The target was a bacterial DUF4440 domain-containing protein.

Target sequence: MRSTLSLTCVLLATACAGGSAPPAGLSAEDVAAIKRTERNWVQAMLAGDWSAGAAIHTPDAVRMPPNAPDVRGRAAILTALPQYGKPTAFTLESPEIDGRGDLAYAWERVSYTSSKLVITGRGLVIFRKQPDGSWLADRVIWNSDQPLPK

Starting minibinder sequence: SKVKLANGPVDDEDFEYLLMGFLREATRLQNPLEDPENVKDALQLIEDFEKFLDANADHPEADKWKKFAKEAREAVLEDAERRRRKRQQ

Backbone model:
Amino acid sequence: MRSTLSLTCVLLATACAGGSAPPAGLSAEDVAAIKRTERNWVQAMLAGDWSAGAAIHTPDAVRMPPNAPDVRGRAAILTALPQYGKPTAFTLESPEIDGRGDLAYAWERVSYTSSKLVITGRGLVIFRKQPDGSWLADRVIWNSDQPLPK
Amino acid sequence: SKVKLANGPVDDEDFEYLLMGFLREATRLQNPLEDPENVKDALQLIEDFEKFLDANADHPEADKWKKFAKEAREAVLEDAERRRRKRQQ
């Protein structure tokens, strides 16, 4: 089973390596890497692994929650994540991912339920490709479908 | 509000309350748009939190949060060094 997937990956990598220098749209490999980062984010939060959750962000990333101050930088993000509480339910759908070169965006539908927080809403994430080929969240903004606090 | 961490053992509800206070203040102090002196205050807050965890070593979550505090210290130091290099460019 694993052998057949390895051959396919080699052929796709060869095709990409032969292309010209100008920035192109996202490759299938780029989209897969972004989706992998999204899965890692969901799994980290479900596990209460706050370091893994912070690590899917770039060092200078900014999280922009509704009705709250921005959280700027990976260090601040690390201490912010436990305040959401470990979720009992967390789903993330990304019906649109697009970009080119080392820059991409995804809009997301999020549902997050914990003892400290309930969020349903839409988000926009700017991703940046890293030197190792991974993609990290650089700007994250979302709103909430919940009414404003009284 | 500023967090005052207890010097001795506390019950589970007070442990959670003080932990959340620590996390909120640590997050605020690490915002790079704030005063650069906040790095020193963030490191001091983490040190105080480590002392609180040592005084509460019997708490079931204490070892996990001691590991977290070490990671937070490393993150503050890395972020501060990165910001310092950017200011020199």

All structures and binding effects described here came from computation rather than measurement.

## Design 1: E71S/A75P

E71S/A75P was predicted to reduce affinity sharply compared with the starting binder, which served as the first reference. In the binder's third helix, Glu71 had hydrogen-bonded to target Ser51, and Ala75 had rested against the target's own Ala75. The variant could not be placed reliably on the target. Serine has a shorter reach and proline disrupts helices, so either substitution could have contributed.

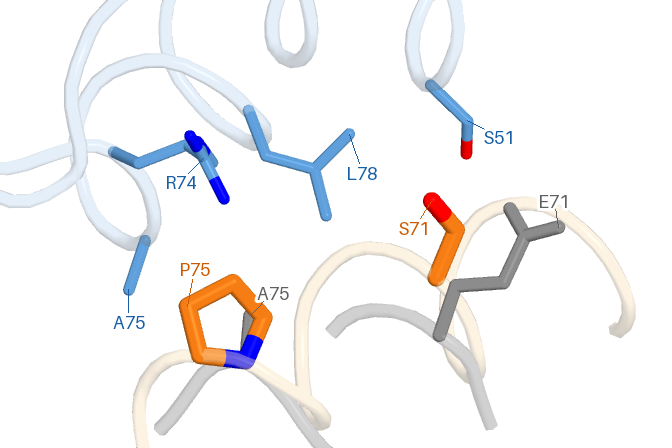
E71S/A75P overlaid on the reference pose near target Ser51 and Ala75, with old side chains gray, new ones orange and target residues blue. In every panel, a dashed line is a polar contact in that particular model; the description keeps to bonds found in a majority of the models.

## Design 2: L23H

For the binder carrying L23H, predicted association was on par with the reference, which was retained. Leu23, in the first helix, had touched target Thr79, Pro82 and Gln83, with its backbone hydrogen-bonded to Gln83. Histidine kept all but the Thr79 contact. New contacts from binder Gln30 to target Ala76 and binder Trp65 to target Trp50 may have compensated.

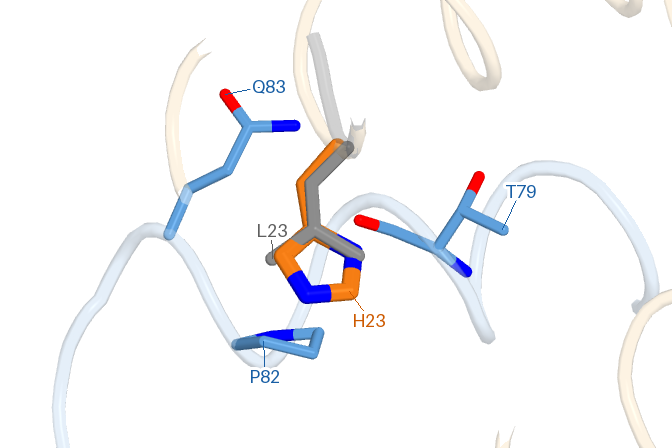
L23H beside target Thr79, Pro82 and Gln83.

## Design 3: Q30T/D79L

When Q30T/D79L was introduced, computed binding weakened greatly. Binder Gln30 had lain against target Ala75 and Ala76 and hydrogen-bonded to Thr79, while binder Asp79, in the third helix, had touched target Ala75. No dependable pose emerged, and the effects of shortening one side chain and removing the other's charge could not be separated.

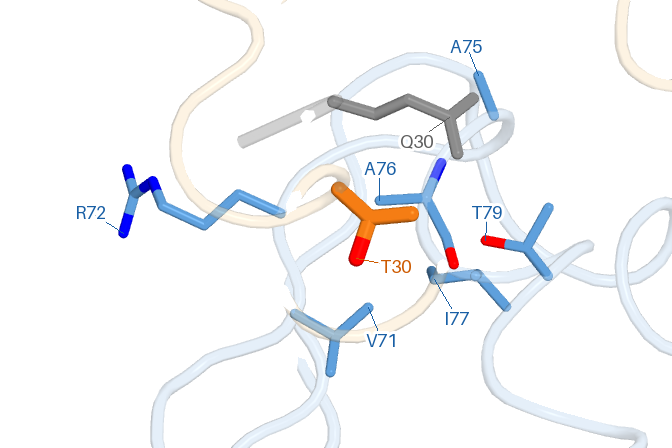
Q30T overlaid on the reference pose near target Ala75, Ala76 and Thr79.

## Design 4: R24M

Grafting R24M onto the reference greatly loosened its predicted grip. Arg24, in the binder's first helix, had only grazed target Gln83, yet methionine left the binding pose uncertain. So marginal a contact did not explain the loss.

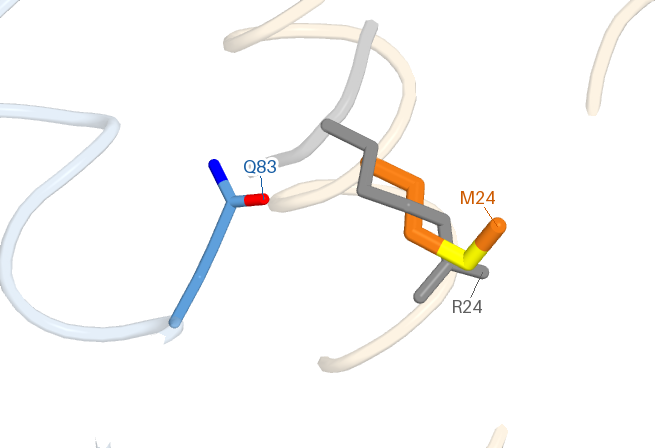
R24M overlaid on the reference pose beside target Gln83.

## Design 5: M20R/W65Y

Under M20R/W65Y, the modelled interface became much weaker. Binder Met20 had leaned against target Lys116, and binder Trp65 against target Pro82; the variant had no trustworthy placement. Arginine may have been repelled by the lysine, and tyrosine offers proline a smaller aromatic face, but neither effect was isolated.

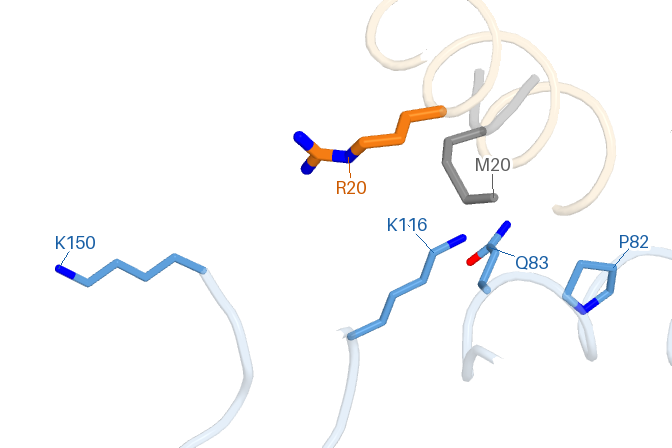
M20R with target Pro82, Gln83, Lys116 and Lys150.

## Design 6: R24Q/N31T

R24Q/N31T was predicted to enhance affinity, and this design became the reference. Binder Gln24 skimmed target Gln83 much as arginine had. In the loop after the first helix, Asn31 had touched target Arg72; threonine kept that contact, reached target Val71 and hydrogen-bonded to the Arg72 backbone. Binder Arg83 also gained a salt bridge to target Asp60. Threonine's methyl and hydroxyl plausibly suited this partly nonpolar, partly polar patch, although the gain belonged to the pair of substitutions.

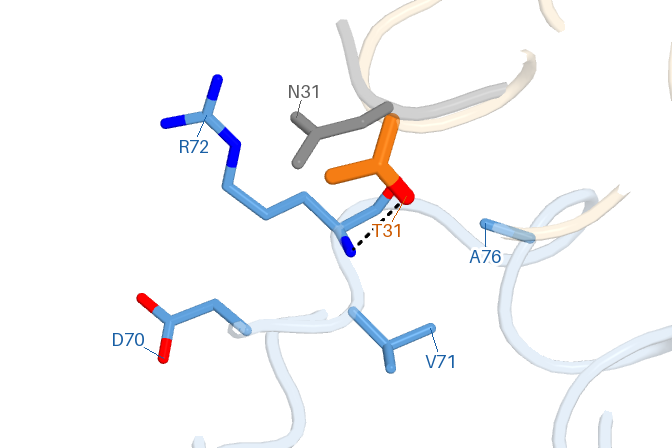
N31T with target Asp70, Val71, Arg72 and Ala76.

## Design 7: D79R

For the binder carrying D79R, predicted association was strongly disfavored relative to the reference. Binder Asp79 had sat near the similarly charged target Asp60, so reversing its charge might have looked helpful. Instead, no reliable pose was found. Arginine's bulk may have mattered more than any relief of repulsion.

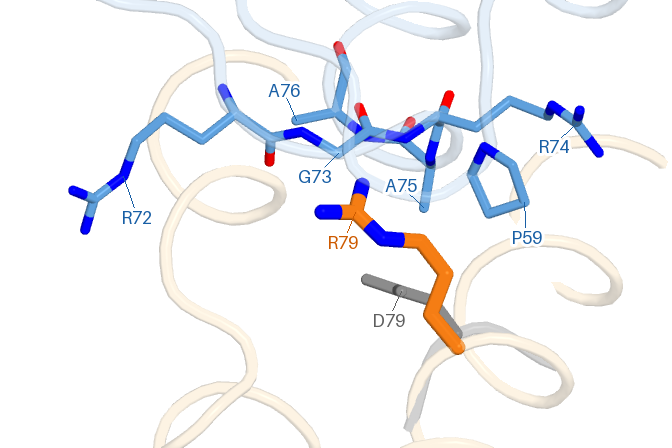
D79R overlaid on the reference pose near target Pro59, Arg72, Arg74 and Ala75.

## Design 8: Q30A/A57P

When Q30A/A57P was introduced, computed binding stayed about the same, and neither substitution was kept. Binder Ala30 still touched target Ala75 and Ala76 but lacked glutamine's hydrogen bond to Thr79. Binder Thr27 gained a bond to the Thr79 backbone, perhaps compensating, while binder Arg83 lost its salt bridge. Binder loop position 57 made no lasting target contact before or after.

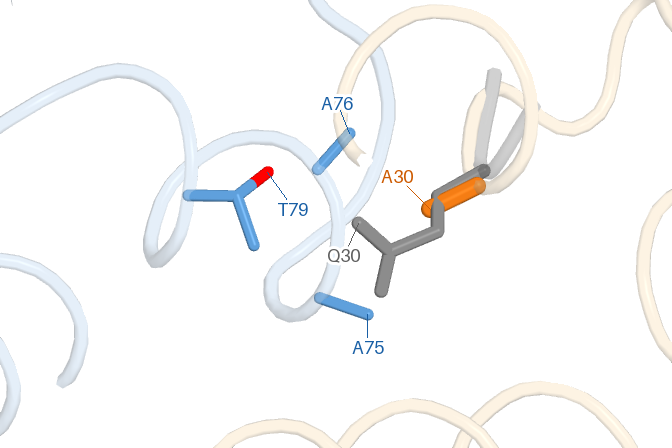
Q30A beside target Ala75, Ala76 and Thr79.

## Design 9: L23I

Grafting L23I onto the reference loosened its predicted grip. Isoleucine still touched target Pro82 and Gln83 but lost the Thr79 contact and the hydrogen bond from its own backbone to Gln83. Histidine had also lost Thr79 without penalty while keeping that bond, suggesting that the bond, or the geometry supporting it, mattered more. Isoleucine's branch close to the backbone may have disturbed this fit.

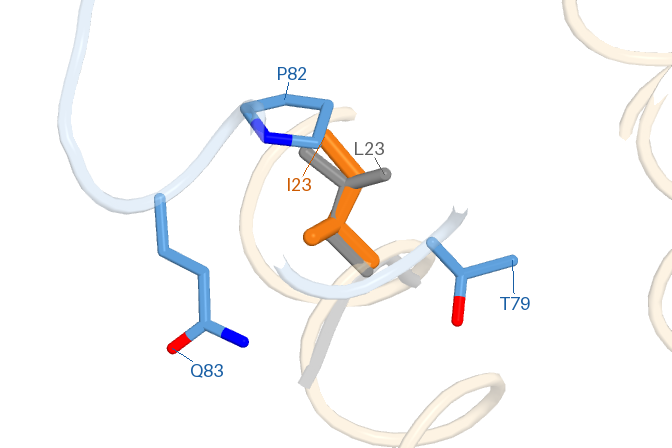
L23I beside target Thr79, Pro82 and Gln83.

## Design 10: R82Y

Under R82Y, the modelled interface became stronger, and the substitution joined R24Q/N31T in a new reference. Arg82, in the binder's third helix, had touched target Pro59, hydrogen-bonded to its backbone and formed a salt bridge with Asp60. Tyrosine gave up those polar bonds and lay against both residues. Elsewhere, binder Gln30 gained a hydrogen bond to the target Ala75 backbone, and binder Asp79 was no longer close to target Asp60. Aromatic rings often sit well against proline, which may help explain why losing a salt bridge paid off.

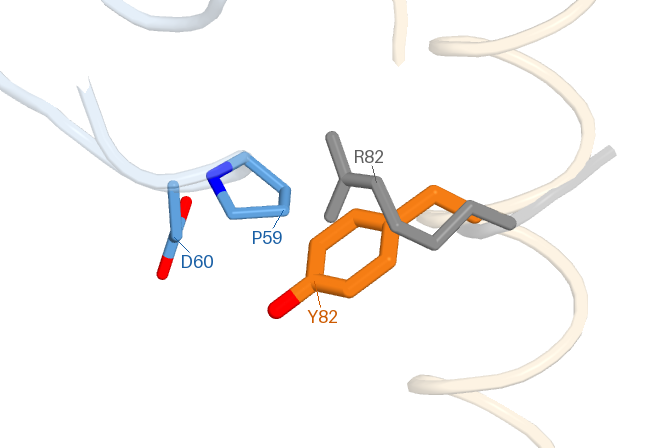
R82Y beside target Pro59 and Asp60.

## Design 11: L23P/T27S

L23P/T27S was predicted to reduce affinity severely. Of leucine's contacts, binder Pro23 retained only target Pro82. Binder Thr27 had touched target Val71 and hydrogen-bonded to Thr79, Gln83 and the Ala80 backbone; serine merely rested against Ala80. The salt bridge from binder Glu16 to target Lys116 also vanished, consistent with proline distorting the first helix, though serine may have shared the blame.

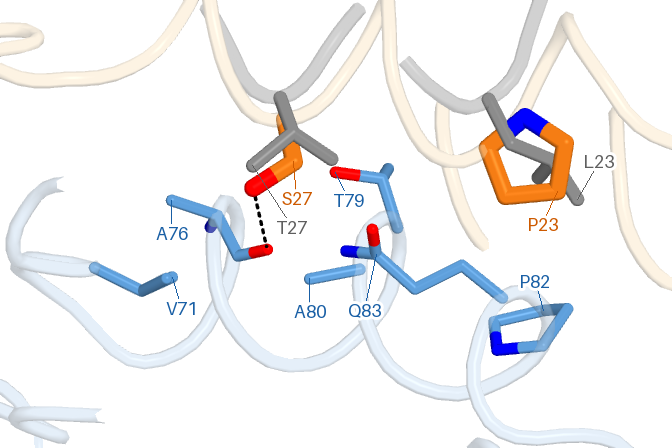
L23P/T27S with target Val71, Thr79, Ala80, Pro82 and Gln83.

## Design 12: A26V/R83Y

For the binder carrying A26V/R83Y, predicted association matched the reference, which stayed in place. Binder Val26 touched target Thr79 as alanine had. Binder Tyr83 replaced the salt bridge to target Asp60 with a hydrogen bond and close contact, and removed a positive charge near target Arg72. Binder Asp79 gained hydrogen bonds to the target backbone while binder Gln30 and Thr31 lost theirs, so the changes may have cancelled.

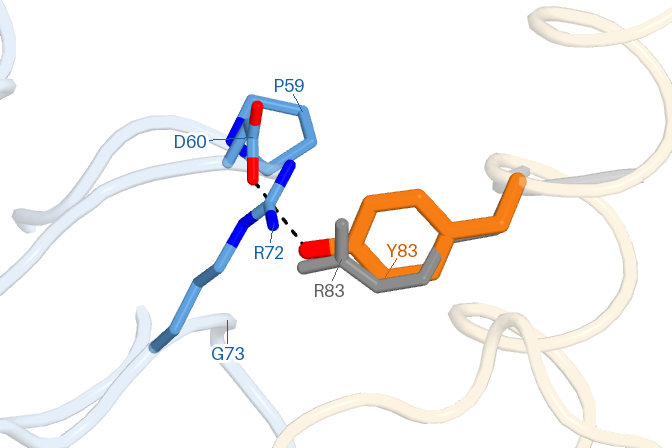
R83Y with target Pro59, Asp60, Arg72 and Gly73.

## Design 13: F68V/Y82K

When F68V/Y82K was introduced, computed binding weakened greatly. Phe68, in the binder's third helix, had nestled among target Trp50, Leu78, Thr79 and Pro82, a largely nonpolar patch that valine was probably too small to cover. Lysine also removed the ring that had lain against target Pro59 and Asp60. With both aromatics gone, the pose became uncertain, and their separate contributions remained unknown.

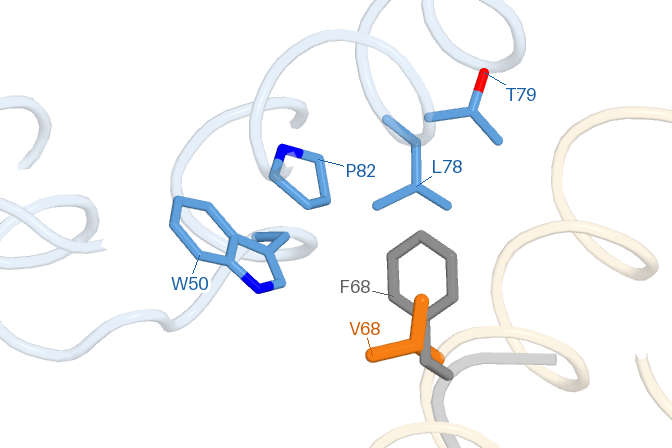
F68V overlaid on the reference pose among target Trp50, Leu78, Thr79 and Pro82.

## Design 14: Q24K/T31V

Grafting Q24K/T31V onto the reference loosened its modelled grip. Binder Lys24, like glutamine, only brushed target Gln83. Valine resembles threonine in shape but lacks its hydroxyl, and binder Val31 lost the hydrogen bond to the target Arg72 backbone, leaving no persistent contact. This suggested a role for the hydroxyl, although lysine could have contributed, and binder Met20 and Gln30 also lost contacts.

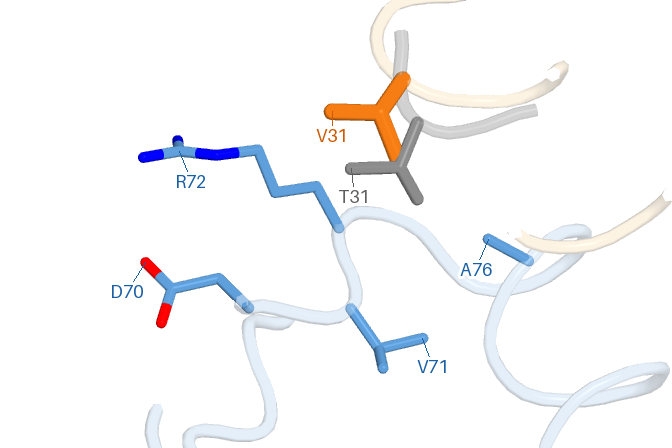
T31V with target Asp70, Val71, Arg72 and Ala76.

## Design 15: D79F

Under D79F, the predicted interface became much weaker. Binder Asp79 had rested against target Ala75, and with phenylalanine the binder could not be positioned with confidence. Since arginine had also fared badly alone, this position seemed to need a short side chain, a negative charge or both.

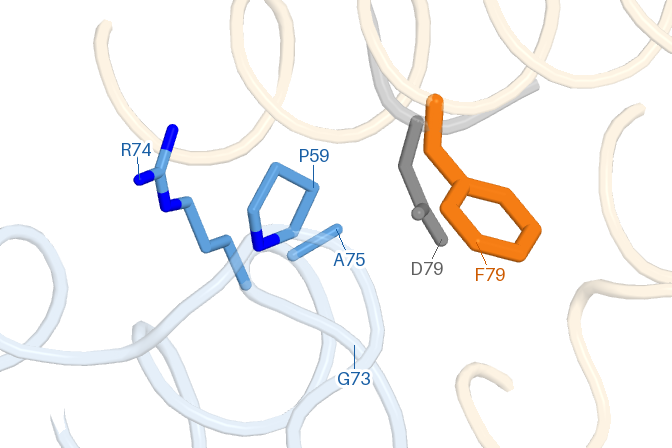
D79F overlaid on the reference pose near target Pro59, Gly73, Arg74 and Ala75.

## Design 16: W65Y/A72P

W65Y/A72P was predicted to reduce affinity sharply. Binder Tyr65 lost tryptophan's contact with target Pro82. Binder Ala72 had scarcely reached target Leu78, whereas proline touched both Leu78 and Thr79, possibly at the cost of bending the third helix. Both designs containing W65Y fared badly, but each carried another suspect substitution.

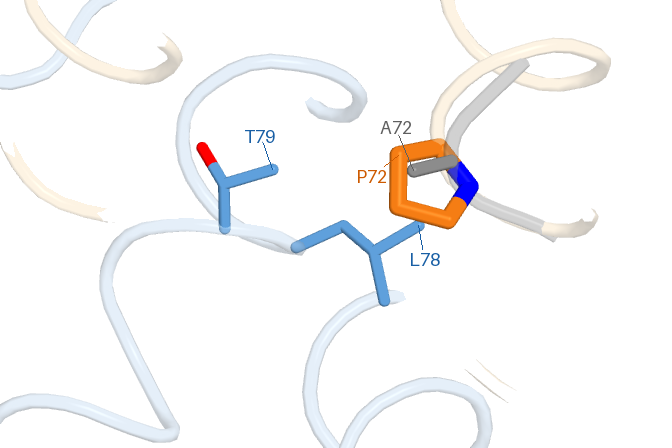
A72P beside target Leu78 and Thr79.

## Design 17: E34D/R83Y

For the binder carrying E34D/R83Y, computed association was on par with the reference, and the pair was not adopted. The shorter Asp34 in the binder's loop lost glutamate's salt bridge to target Arg72. Binder Tyr83 again traded its salt bridge for a hydrogen bond and close contact with target Asp60. New contacts, including binder Thr31 with target Val71 and binder Pro32 with target Arg72, may have offset the losses.

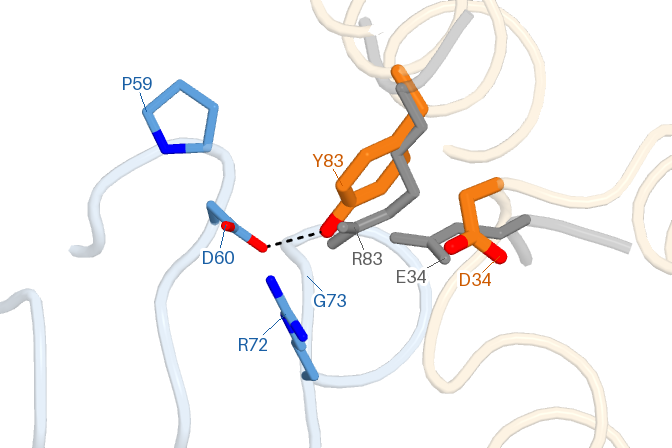
E34D/R83Y with target Pro59, Asp60, Arg72 and Gly73.

## Design 18: E71M/D79L

When E71M/D79L was introduced, predicted binding weakened greatly. Binder Met71 touched target Ser51 without glutamate's hydrogen bond. Binder Leu79 reached target Pro59 and Gly73 as well as Ala75, but the broader contact did not rescue the design. The result fitted a preference for aspartate there, although the lost hydrogen bond may also have mattered.

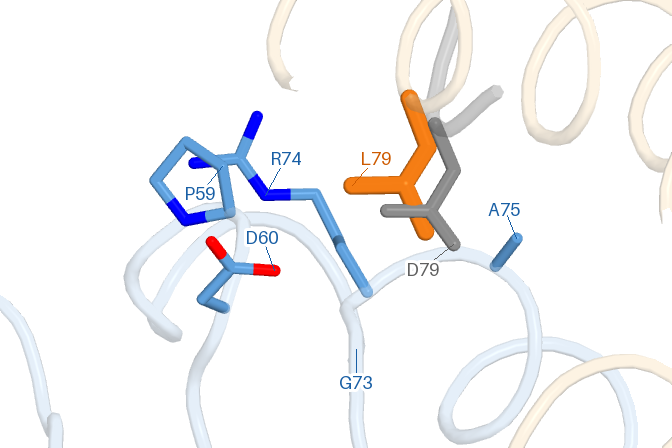
D79L with target Pro59, Asp60, Gly73 and Ala75.

## What the predictions favored

The best binder overall was design 10, carrying R24Q/N31T/R82Y, with far better predicted binding than the starting sequence.

Final sequence: SKVKLANGPVDDEDFEYLLMGFLQEATRLQTPLEDPENVKDALQLIEDFEKFLDANADHPEADKWKKFAKEAREAVLEDAEYRRRKRQQ

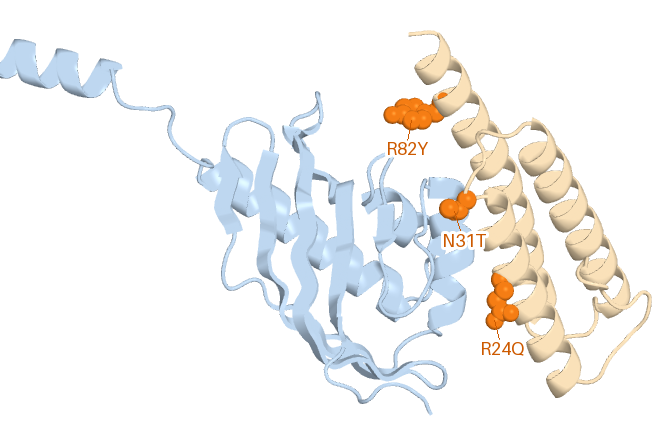
The final complex, with the target pale blue, the binder pale orange and the side chains changed by R24Q/N31T/R82Y as orange spheres.

The predictions favored a binder whose first and third helices met the target around Ala75 to Gln83. At the center, the binder presented leucine or histidine at 23, hydrogen-bonding Thr27, and the large aromatics Trp65 and Phe68, with Met20 and Glu71 at the flanks. Apart from position 23, these were changed only in pairs, so their individual importance remained an inference.

Toward the edge, the favored binder had a small hydroxyl-bearing threonine at 31 for the target Arg72 backbone, tyrosine at 82 against target Pro59 and Asp60, a short, acidic aspartate at 79, and a polar residue such as glutamine at 24. Binder positions 26, 34, 57 and 83 tolerated the paired substitutions tried, as did position 30 with alanine.

The predictions argued against larger side chains at binder position 79, methionine at 24 and isoleucine at 23. Every design that put proline into a contacting helix was also strongly disfavored, though always alongside another substitution.